# Mutating an antibody Fv against a LuxR-type helix-turn-helix protein

The starting design is an antibody Fv whose heavy chain (HC) and light chain (LC) sit against a largely helical face of an HTH luxR-type domain-containing protein from Bacteroidota. All structures and effects on binding here come from computation, not experiment.

Target sequence: MIEQNFVQDKDWDDFRQIFEQVHQDFFQRLQRNSQDLTPSDLRLASLIRLNIPSKDIAVVLGISPDSLRIARYRLRKKLGMTQGDSLSHFIGSL

Starting design: VH: QVQLKESGPGLVAPSQSLSITCTVSGFEDTWSDDHWVRQPPGKGLEWLGVITYNGKAGYNSALMSRVSISKDNSKSQVFLKMKSLQTDDTAMYYCARIDSDPKKPDRIHFYWGQGTSVTVSS VL: QAVVTQESALTTSPGETVTLTCRSSTGADITENPVNWVQEKPDHLFTGLIGGTSNRNPGVPARFSGSLIGDKAALTITGAQTEDEAIYFCALNLHFQLVFGGGTKLTVL

The predicted pose of the binder on its target:
């Protein structure tokens, strides 16, 4: 059910509002780490924050597993995580 | 066409420092991560470190006290500096680029330099 | 502490399909991290083949392809040629650290 709500822009906007009620300041805290974060990066980070398995993240975002692998790699790069915790652990601590 | 060319000193005396420059041509992508790798004679590949597009560096933990990586984007150059060289630092040294185009988010390419030989000998 | 393992040697013949594999020993996630492939020919001539697990570099012949088979990364050469005789390394990109395998020597007879 949540997976289908992320494909379109209006579904994302609705999800973001609900997400921010539960995880206040999450996107602000995330964006302190990088000026290069795109809406797609924010969508990916929110799904990681919810502990959604990678295969289900790919379905929710409407992308291939290969594209998700690259998207995770790029998100780590933007966050400057060259020596540190896993992406899931870092995002989970926000 | 993307090309990576390493330029280094060739011969280094023991205990001295090494500086190698990797010059990248045929590309203006600022989203690339640049790695340094070496291959000692008759051995496999050893990763030395990386510098990411935003200037963050990471290093092989066994070598991090001796290795420094930096870059100059205005000259399309990446630098390896290594101190306290010994004879077992003799190797071919390569720069390698993992390149991604921000306009083509599914595309990552792996480019490899031609290498430069470094011999540490008294 | 991930250790990446490849076949030490494989032999094939011209026109055959051969698959080289790359696996991790420590729970490093081959399926969730990019794997790169590089070819080494005599006199230390390295050529990047595959980035991001499956992305063939411009100019690399179409007979080379990268994929996942289960929890292993794979380099497949469809219709091997004599000039494909080389050493092939995979590199797991684990949190911006490249973890290289020991290399596979491919002989084409």
């Amino acid at each position: 059910m949540i997976e289908q709500n992320f494909v379109q822009d209006k579904d994302w906007d609705d999800f973001r509002q609900i997400f921010e009620q539960v995880h206040q300041d999450f996107f602000q805290r995330l964006q302190r780490n990088s000026q290069d974060l795109t809406p797609s990066d924010l969508r990916l980070a929110s799904l990681i924050r919810l502990n959604i398995p990678s295969k289900d993240i790919a379905v929710v975002l409407g992308i291939s597993p290969d594209s998700l692998r690259i998207a995770r790699y790029r998100l780590r790069k933007k966050l400057g995580m060259t020596q540190g915790d896993s992406l899931s652990h870092f995002i989970g601590s926000l | 066409q993307v090309q990576l060319k390493e330029s280094g000193p060739g011969l280094v005396a023991p205990s001295q420092s090494l500086s190698i420059t990797c010059t990248v041509s045929g590309f203006e992508d600022t989203w690339s991560d640049d790695h340094w790798v070496r291959q000692p004679p008759g051995k496999g590949l050893e990763w030395l470190g990386v510098i990411t597009y935003n200037g963050k560096a990471g290093y092989n933990s066994a070598l991090m006290s001796r290795v420094s990586i930096s870059k100059d984007n205005s000259k399309s150059q990446v630098f390896l500096k290594m101190k306290s060289l010994q004879t077992d630092d003799t190797a071919m040294y390569y720069c390698a680029r993992i390149d991604s185009d921000p306009k083509k988010p599914d595309r990552i390419h792996f480019y490899w330099g031609q290498g430069t030989s470094v011999t540490v000998s008294s | 502490q991930a250790v990446v393992t490849q076949e030490s040697a494989l032999t094939t013949s011209p026109g055959e399909t051969v698959t080289l594999t790359c696996r991790s020993s420590t729970g490093a996630d081959i399926t969730e991290n990019p794997v790169n492939w590089v070819q080494e020919k005599p006199d230390h001539l390295f050529t990047g083949l595959i980035g991001g697990t499956s992305n063939r570099n411009p100019g690399v012949p179409a007979r080379f392809s990268g994929s996942l088979i289960g929890d292993k990364a794979a380099l497949t050469i469809t219709g091997a040629q004599t000039e494909d005789e080389a050493i092939y390394f995979c590199a797991l990109n684990l949190h911006f650290q490249l973890v290289f395998g020991g290399g596979t020597k491919l002989t084409v007879l």

Numbering runs sequentially along each chain. Binder residues carry HC or LC, and unprefixed residues belong to the target.

The target helix carrying Y73 presents a row of basic side chains: R69, R72, R74, R76, K77 and K78. HC I108 and LC P34, N93 and F96 surround Y73, while HC D33 hydrogen-bonds to it and forms a salt bridge with K77. HC W31 lies against R74 and K78, and LC E32 pairs with R72. Beyond the helix, the backbone of CDR-H2 hydrogen-bonds to the loop residues T82 and Q83.

## Design 1: HC P105H

HC P105H scores about level with the starting design. This CDR-H3 position hydrogen-bonds to R74 through its backbone, which histidine does as well as proline. Nearby, HC S100 and HC D106 pick up contacts with R74, to no net benefit. The start remains the running best.

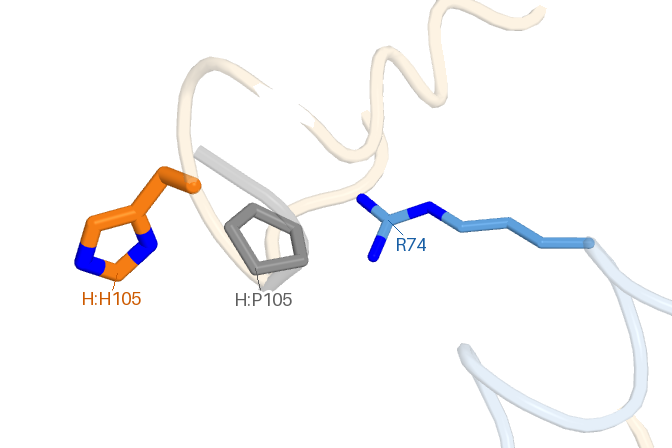
HC P105H beside R74, with the old side chain in gray, the new one in orange and target residues in blue. Each close-up shows one of several predicted models, with close polar atoms joined by dashes; the description keeps to bonds found in a majority of the models.

## Design 2: LC H95D

With LC H95D, computed binding is essentially unchanged, and the mutation is not kept. The CDR-L3 histidine packs against R76 and hydrogen-bonds to it, whereas aspartate forms a salt bridge. The charge pair may simply compensate for the lost ring contact.

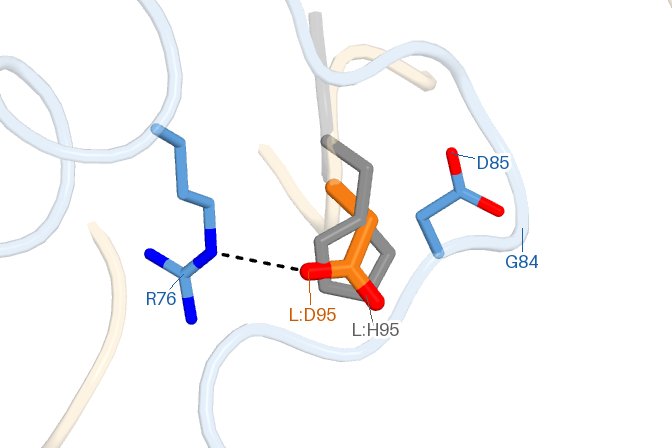
LC H95D with R76, G84 and D85.

## Design 3: HC S100E/LC T31E

HC S100E/LC T31E outperforms the starting design in silico and becomes the running best. In CDR-H3, serine offers one hydrogen bond to K77. The longer, negatively charged glutamate forms salt bridges with both R74 and K77 and packs against Y73 and R74. In CDR-L1, LC E31 retains threonine's backbone hydrogen bond to R69.

Added negative charge plausibly suits this basic helix. The new contacts are clearest at HC E100, but the pair shares the credit because neither mutation is tested alone.

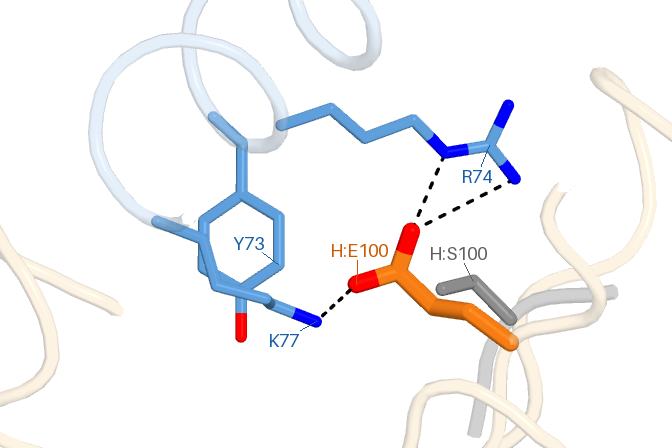
HC S100E with Y73, R74 and K77.

## Design 4: HC I98M/LC P34A

Computed binding goes down with HC I98M/LC P34A, so both are dropped. The Fv adopts a different pose. HC I98, at the fringe of Y73, becomes a methionine lying against Q83. LC P34 packs on R69 and Y73, but its replacement only grazes G84. Shrinking this CDR-L1 side chain may remove support for the original pose, though the methionine could also be responsible.

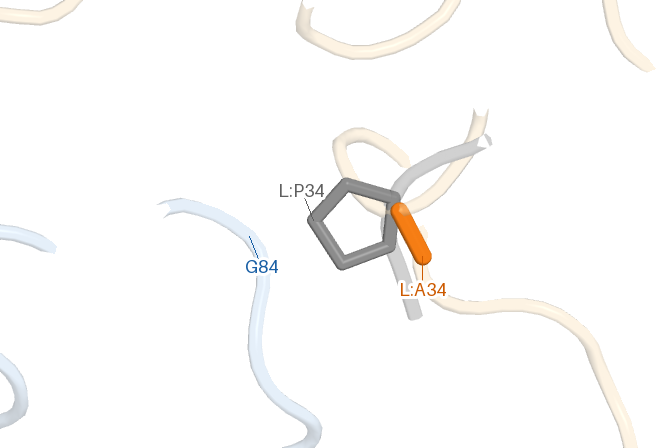
LC P34A near G84, with the old binder superimposed on the new pose.

## Design 5: LC T53Q

LC T53Q scores below the running best and is discarded. The CDR-L2 threonine only brushes R69, while the longer glutamine packs against D66. Elsewhere, LC H95 loses contact with G84. These small changes do not clearly explain the drop.

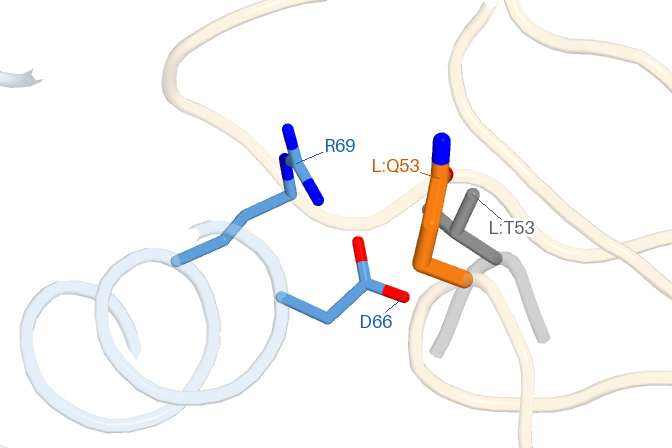
LC T53Q with D66 and R69.

## Design 6: LC E31T/H95D

LC E31T/H95D underperforms the running best in silico and is not kept. The restored threonine preserves the backbone bond to R69. LC D95 again forms a salt bridge with R76, giving up histidine's packing on R76 and G84, and HC W31 loses its backbone bond to K77.

Because LC H95D is neutral in design 2, the loss hints that LC E31 helps, perhaps through longer-range attraction to the arginines. The backgrounds differ, however, so this is tentative.

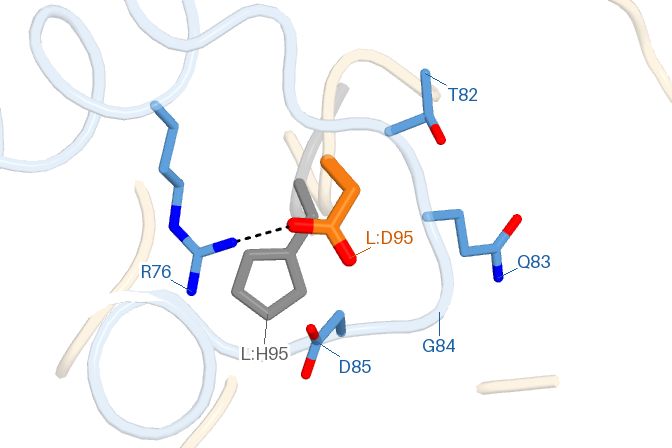
LC H95D with R76, T82, Q83, G84 and D85.

## Design 7: HC Y53L/LC F96I

HC Y53L/LC F96I leaves computed binding about where it was, and the running best stands. In CDR-H2, leucine gives up tyrosine's packing on K77 and finds no stable partner. In CDR-L3, isoleucine retains phenylalanine's contacts with Y73, R76, K77 and T82 but misses M81. LC H95 lets go of R76, while HC D106 reaches S67 and LC Q97 bonds to the T82 backbone. Gains and losses may cancel.

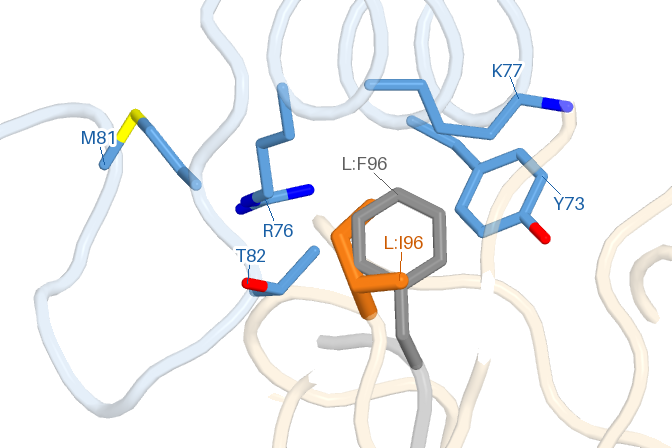
LC F96I with Y73, R76, K77, M81 and T82.

## Design 8: LC I30F/E32T

LC I30F/E32T scores below the running best, and neither mutation carries forward. Both original CDR-L1 residues touch the target only lightly in the running best. LC F30 now makes a backbone hydrogen bond to R69, and LC T32 packs on R72. However, the contacts of LC P34 with R69, LC S54 with D66 and HC W31 with the K77 region are reduced, each losing an interaction. Removing an acid near the arginines, or adding a bulky ring, may unsettle the fit.

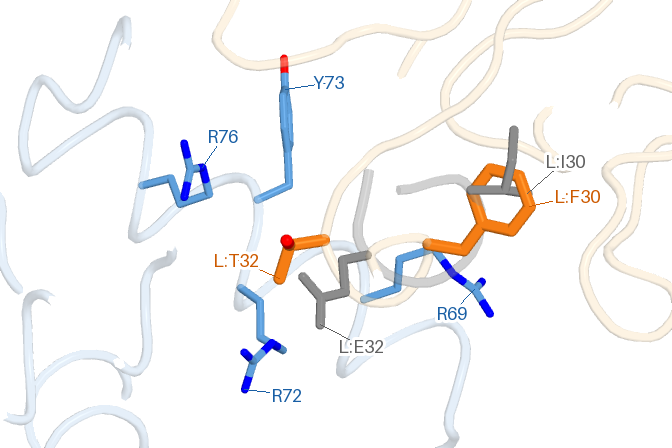
LC I30F/E32T with R69, R72, Y73 and R76, with the old binder superimposed on the new pose.

## Design 9: HC I108L/LC P34I

Computed binding goes up with HC I108L/LC P34I, making it the new running best. The partners stay the same: I70 and Y73 for HC L108 in CDR-H3, and R69 and Y73 for LC I34. HC Y59 regains a backbone bond to Q83, although a few contacts elsewhere lapse, including the LC H95 hydrogen bond to R76.

The two aliphatic side chains may fit more snugly around the Y73 ring and the neighboring nonpolar surface. Their separate contributions are unknown.

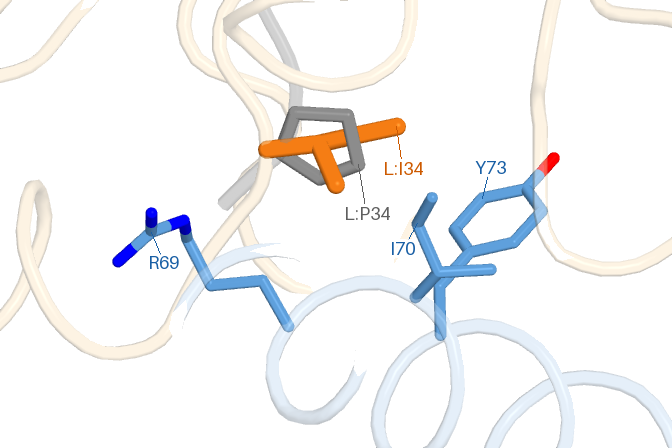
LC P34I with R69, I70 and Y73.

## Design 10: HC D106N

HC D106N scores on a par with the running best and is set aside. The CDR-H3 aspartate merely skims S67 and I70, and asparagine does likewise, also brushing R74. Charge seems to matter little at this peripheral position.

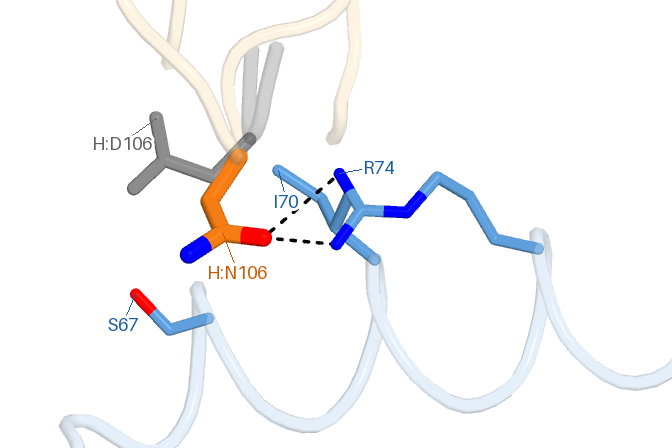
HC D106N with S67, I70 and R74.

## Design 11: LC H95E

LC H95E makes no appreciable difference to computed binding, so histidine stays. By now that histidine rests on the loop residues G84, D85 and S86. Glutamate keeps only the S86 contact and forms no salt bridge with R76. As in design 2, an acid here brings no advantage.

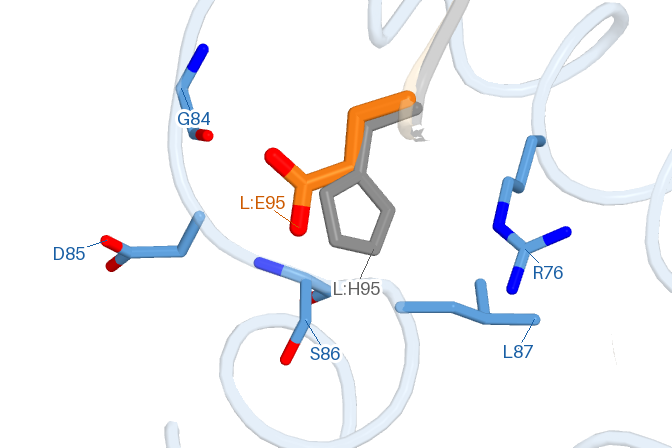
LC H95E with R76, G84, D85, S86 and L87.

## Design 12: HC N54R/K56L

HC N54R/K56L roughly ties the running best in silico and is not adopted. Both original CDR-H2 residues make only glancing contacts, HC N54 with K77 and HC K56 with G80 and T82. Arginine reaches a hydrogen bond to the K78 backbone, and leucine packs on G80. Such contacts at the rim may be too exposed to add much.

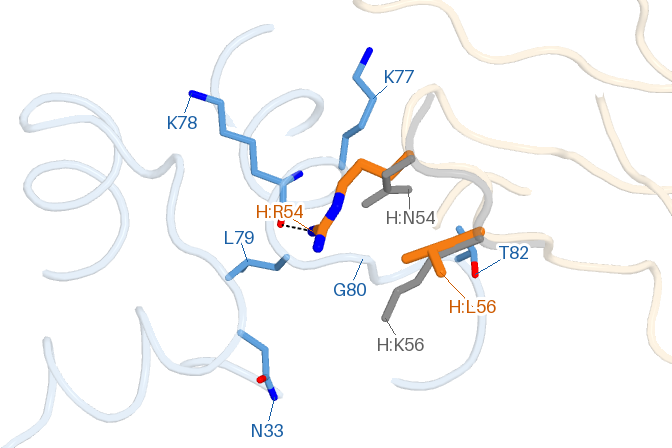
HC N54R/K56L with the target's N33, K77, K78, L79, G80 and T82.

## Design 13: HC D33W/A57R

Computed binding falls sharply with HC D33W/A57R, and both are dropped. The CDR-H1 aspartate hydrogen-bonds to Y73 and pairs with K77, whereas tryptophan does neither and lies against M81. HC R57 loses alanine's backbone bond to T82. The pose shifts, also separating LC L-chain residue F96 from Y73 and breaking the HC Y53 bond to D36 and the HC Y59 bond to Q83.

Two large side chains probably crowd a close fit, and the change in charge is ill suited to a basic surface. Either mutation could dominate.

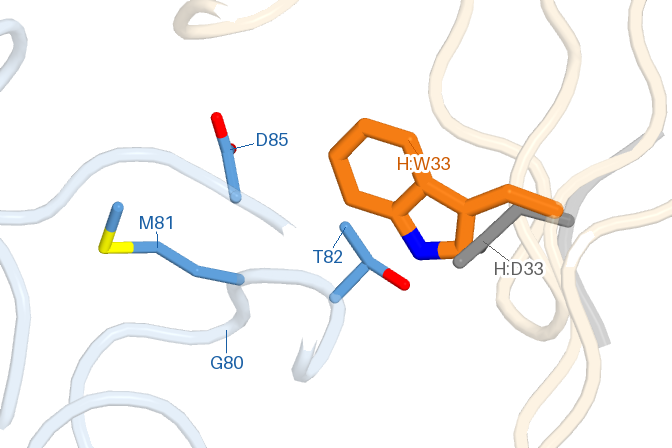
HC D33W with G80, M81, T82 and D85, with the old binder superimposed on the new pose.

## Design 14: HC Y53I

With HC Y53I, computed binding holds steady, and the running best is unchanged. Tyrosine hydrogen-bonds to D36 and packs on K77, while isoleucine makes no lasting contact. HC K56 gains packing on T82. Together with design 7, this suggests that the tyrosine is dispensable despite its visible contacts.

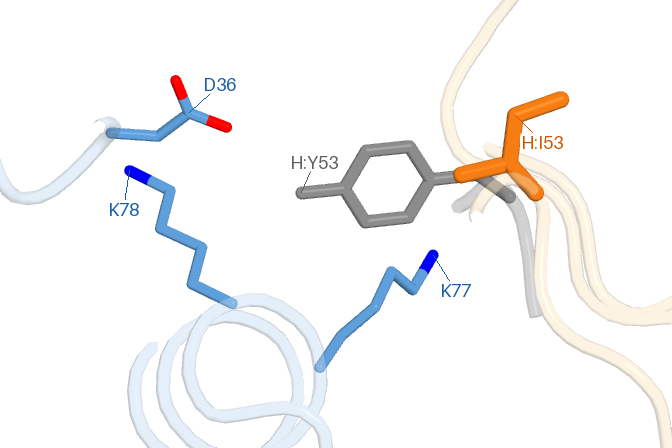
HC Y53I with D36, K77 and K78.

## Design 15: LC F96L

LC F96L outperforms the running best in silico and takes its place. Leucine touches the same residues as phenylalanine: Y73, R76, K77, M81 and T82. HC W31 and HC Y53 gain packing on D36, and HC Y53 also on K78, while the HC D33 salt bridge to K77 is among the contacts lost.

A smaller, more flexible side chain may settle better between helix and loop. Unlike the isoleucine of design 7, leucine still reaches M81, though that design also carries a second mutation.

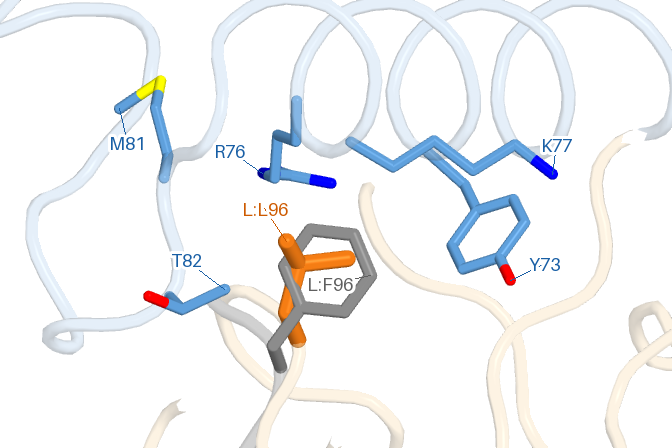
LC F96L with Y73, R76, K77, M81 and T82.

## Design 16: LC N33F/H95Y

LC N33F/H95Y scores below the running best and is not kept. In CDR-L1, phenylalanine cannot reproduce asparagine's hydrogen bond to R76 and only grazes R69. LC Y95 packs on R76 and G84, leaving D85 and S86. Salt bridges appear at LC E32 and HC D33, but packing is lost on Y73, R69 and M81. The two rings may disturb the fit more than the charge pairs can repay.

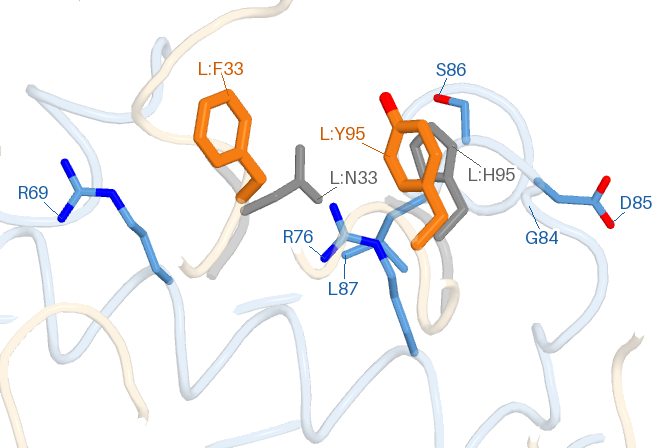
LC N33F/H95Y with R69, R76, G84, D85, S86 and L87.

## The final design

Design 15 is the overall best, combining HC S100E/I108L with LC T31E/P34I/F96L. It scores far above the start, and its interface is predicted with confidence.

Final design: VH: QVQLKESGPGLVAPSQSLSITCTVSGFEDTWSDDHWVRQPPGKGLEWLGVITYNGKAGYNSALMSRVSISKDNSKSQVFLKMKSLQTDDTAMYYCARIDEDPKKPDRLHFYWGQGTSVTVSS VL: QAVVTQESALTTSPGETVTLTCRSSTGADIEENIVNWVQEKPDHLFTGLIGGTSNRNPGVPARFSGSLIGDKAALTITGAQTEDEAIYFCALNLHLQLVFGGGTKLTVL

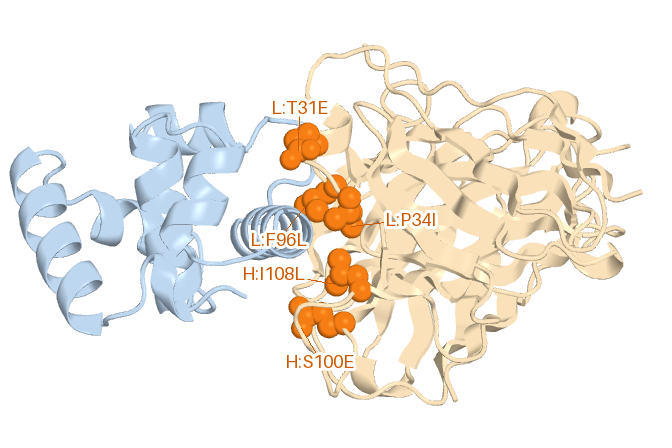
The final complex, with the target in pale blue, the binder in pale orange and side chains that differ from the start as orange spheres.

## What this target wants from a binder

The predictions favor medium-sized aliphatic side chains around Y73. HC L108 and LC I34 cover I70 and Y73, with LC I34 also against R69, and LC L96 spans the helix and the loop at M81 and T82. They also favor well-placed acids: HC E100 pairs with R74 and K77, and LC E31 may help near R69. Small polar partners are worth retaining, notably HC D33 for Y73 and LC N33 for R76.

An acid at LC 95 brings no predicted gain, and the substitutions tried at HC 53, 54, 56, 105 and 106 change little. The models argue against glutamine at LC 53. From paired mutations, they also caution against alanine at LC 34 with methionine at HC 98, against aromatic-containing replacements at LC 30/32 or LC 33/95, and most strongly against bulky residues at HC 33 and 57 together.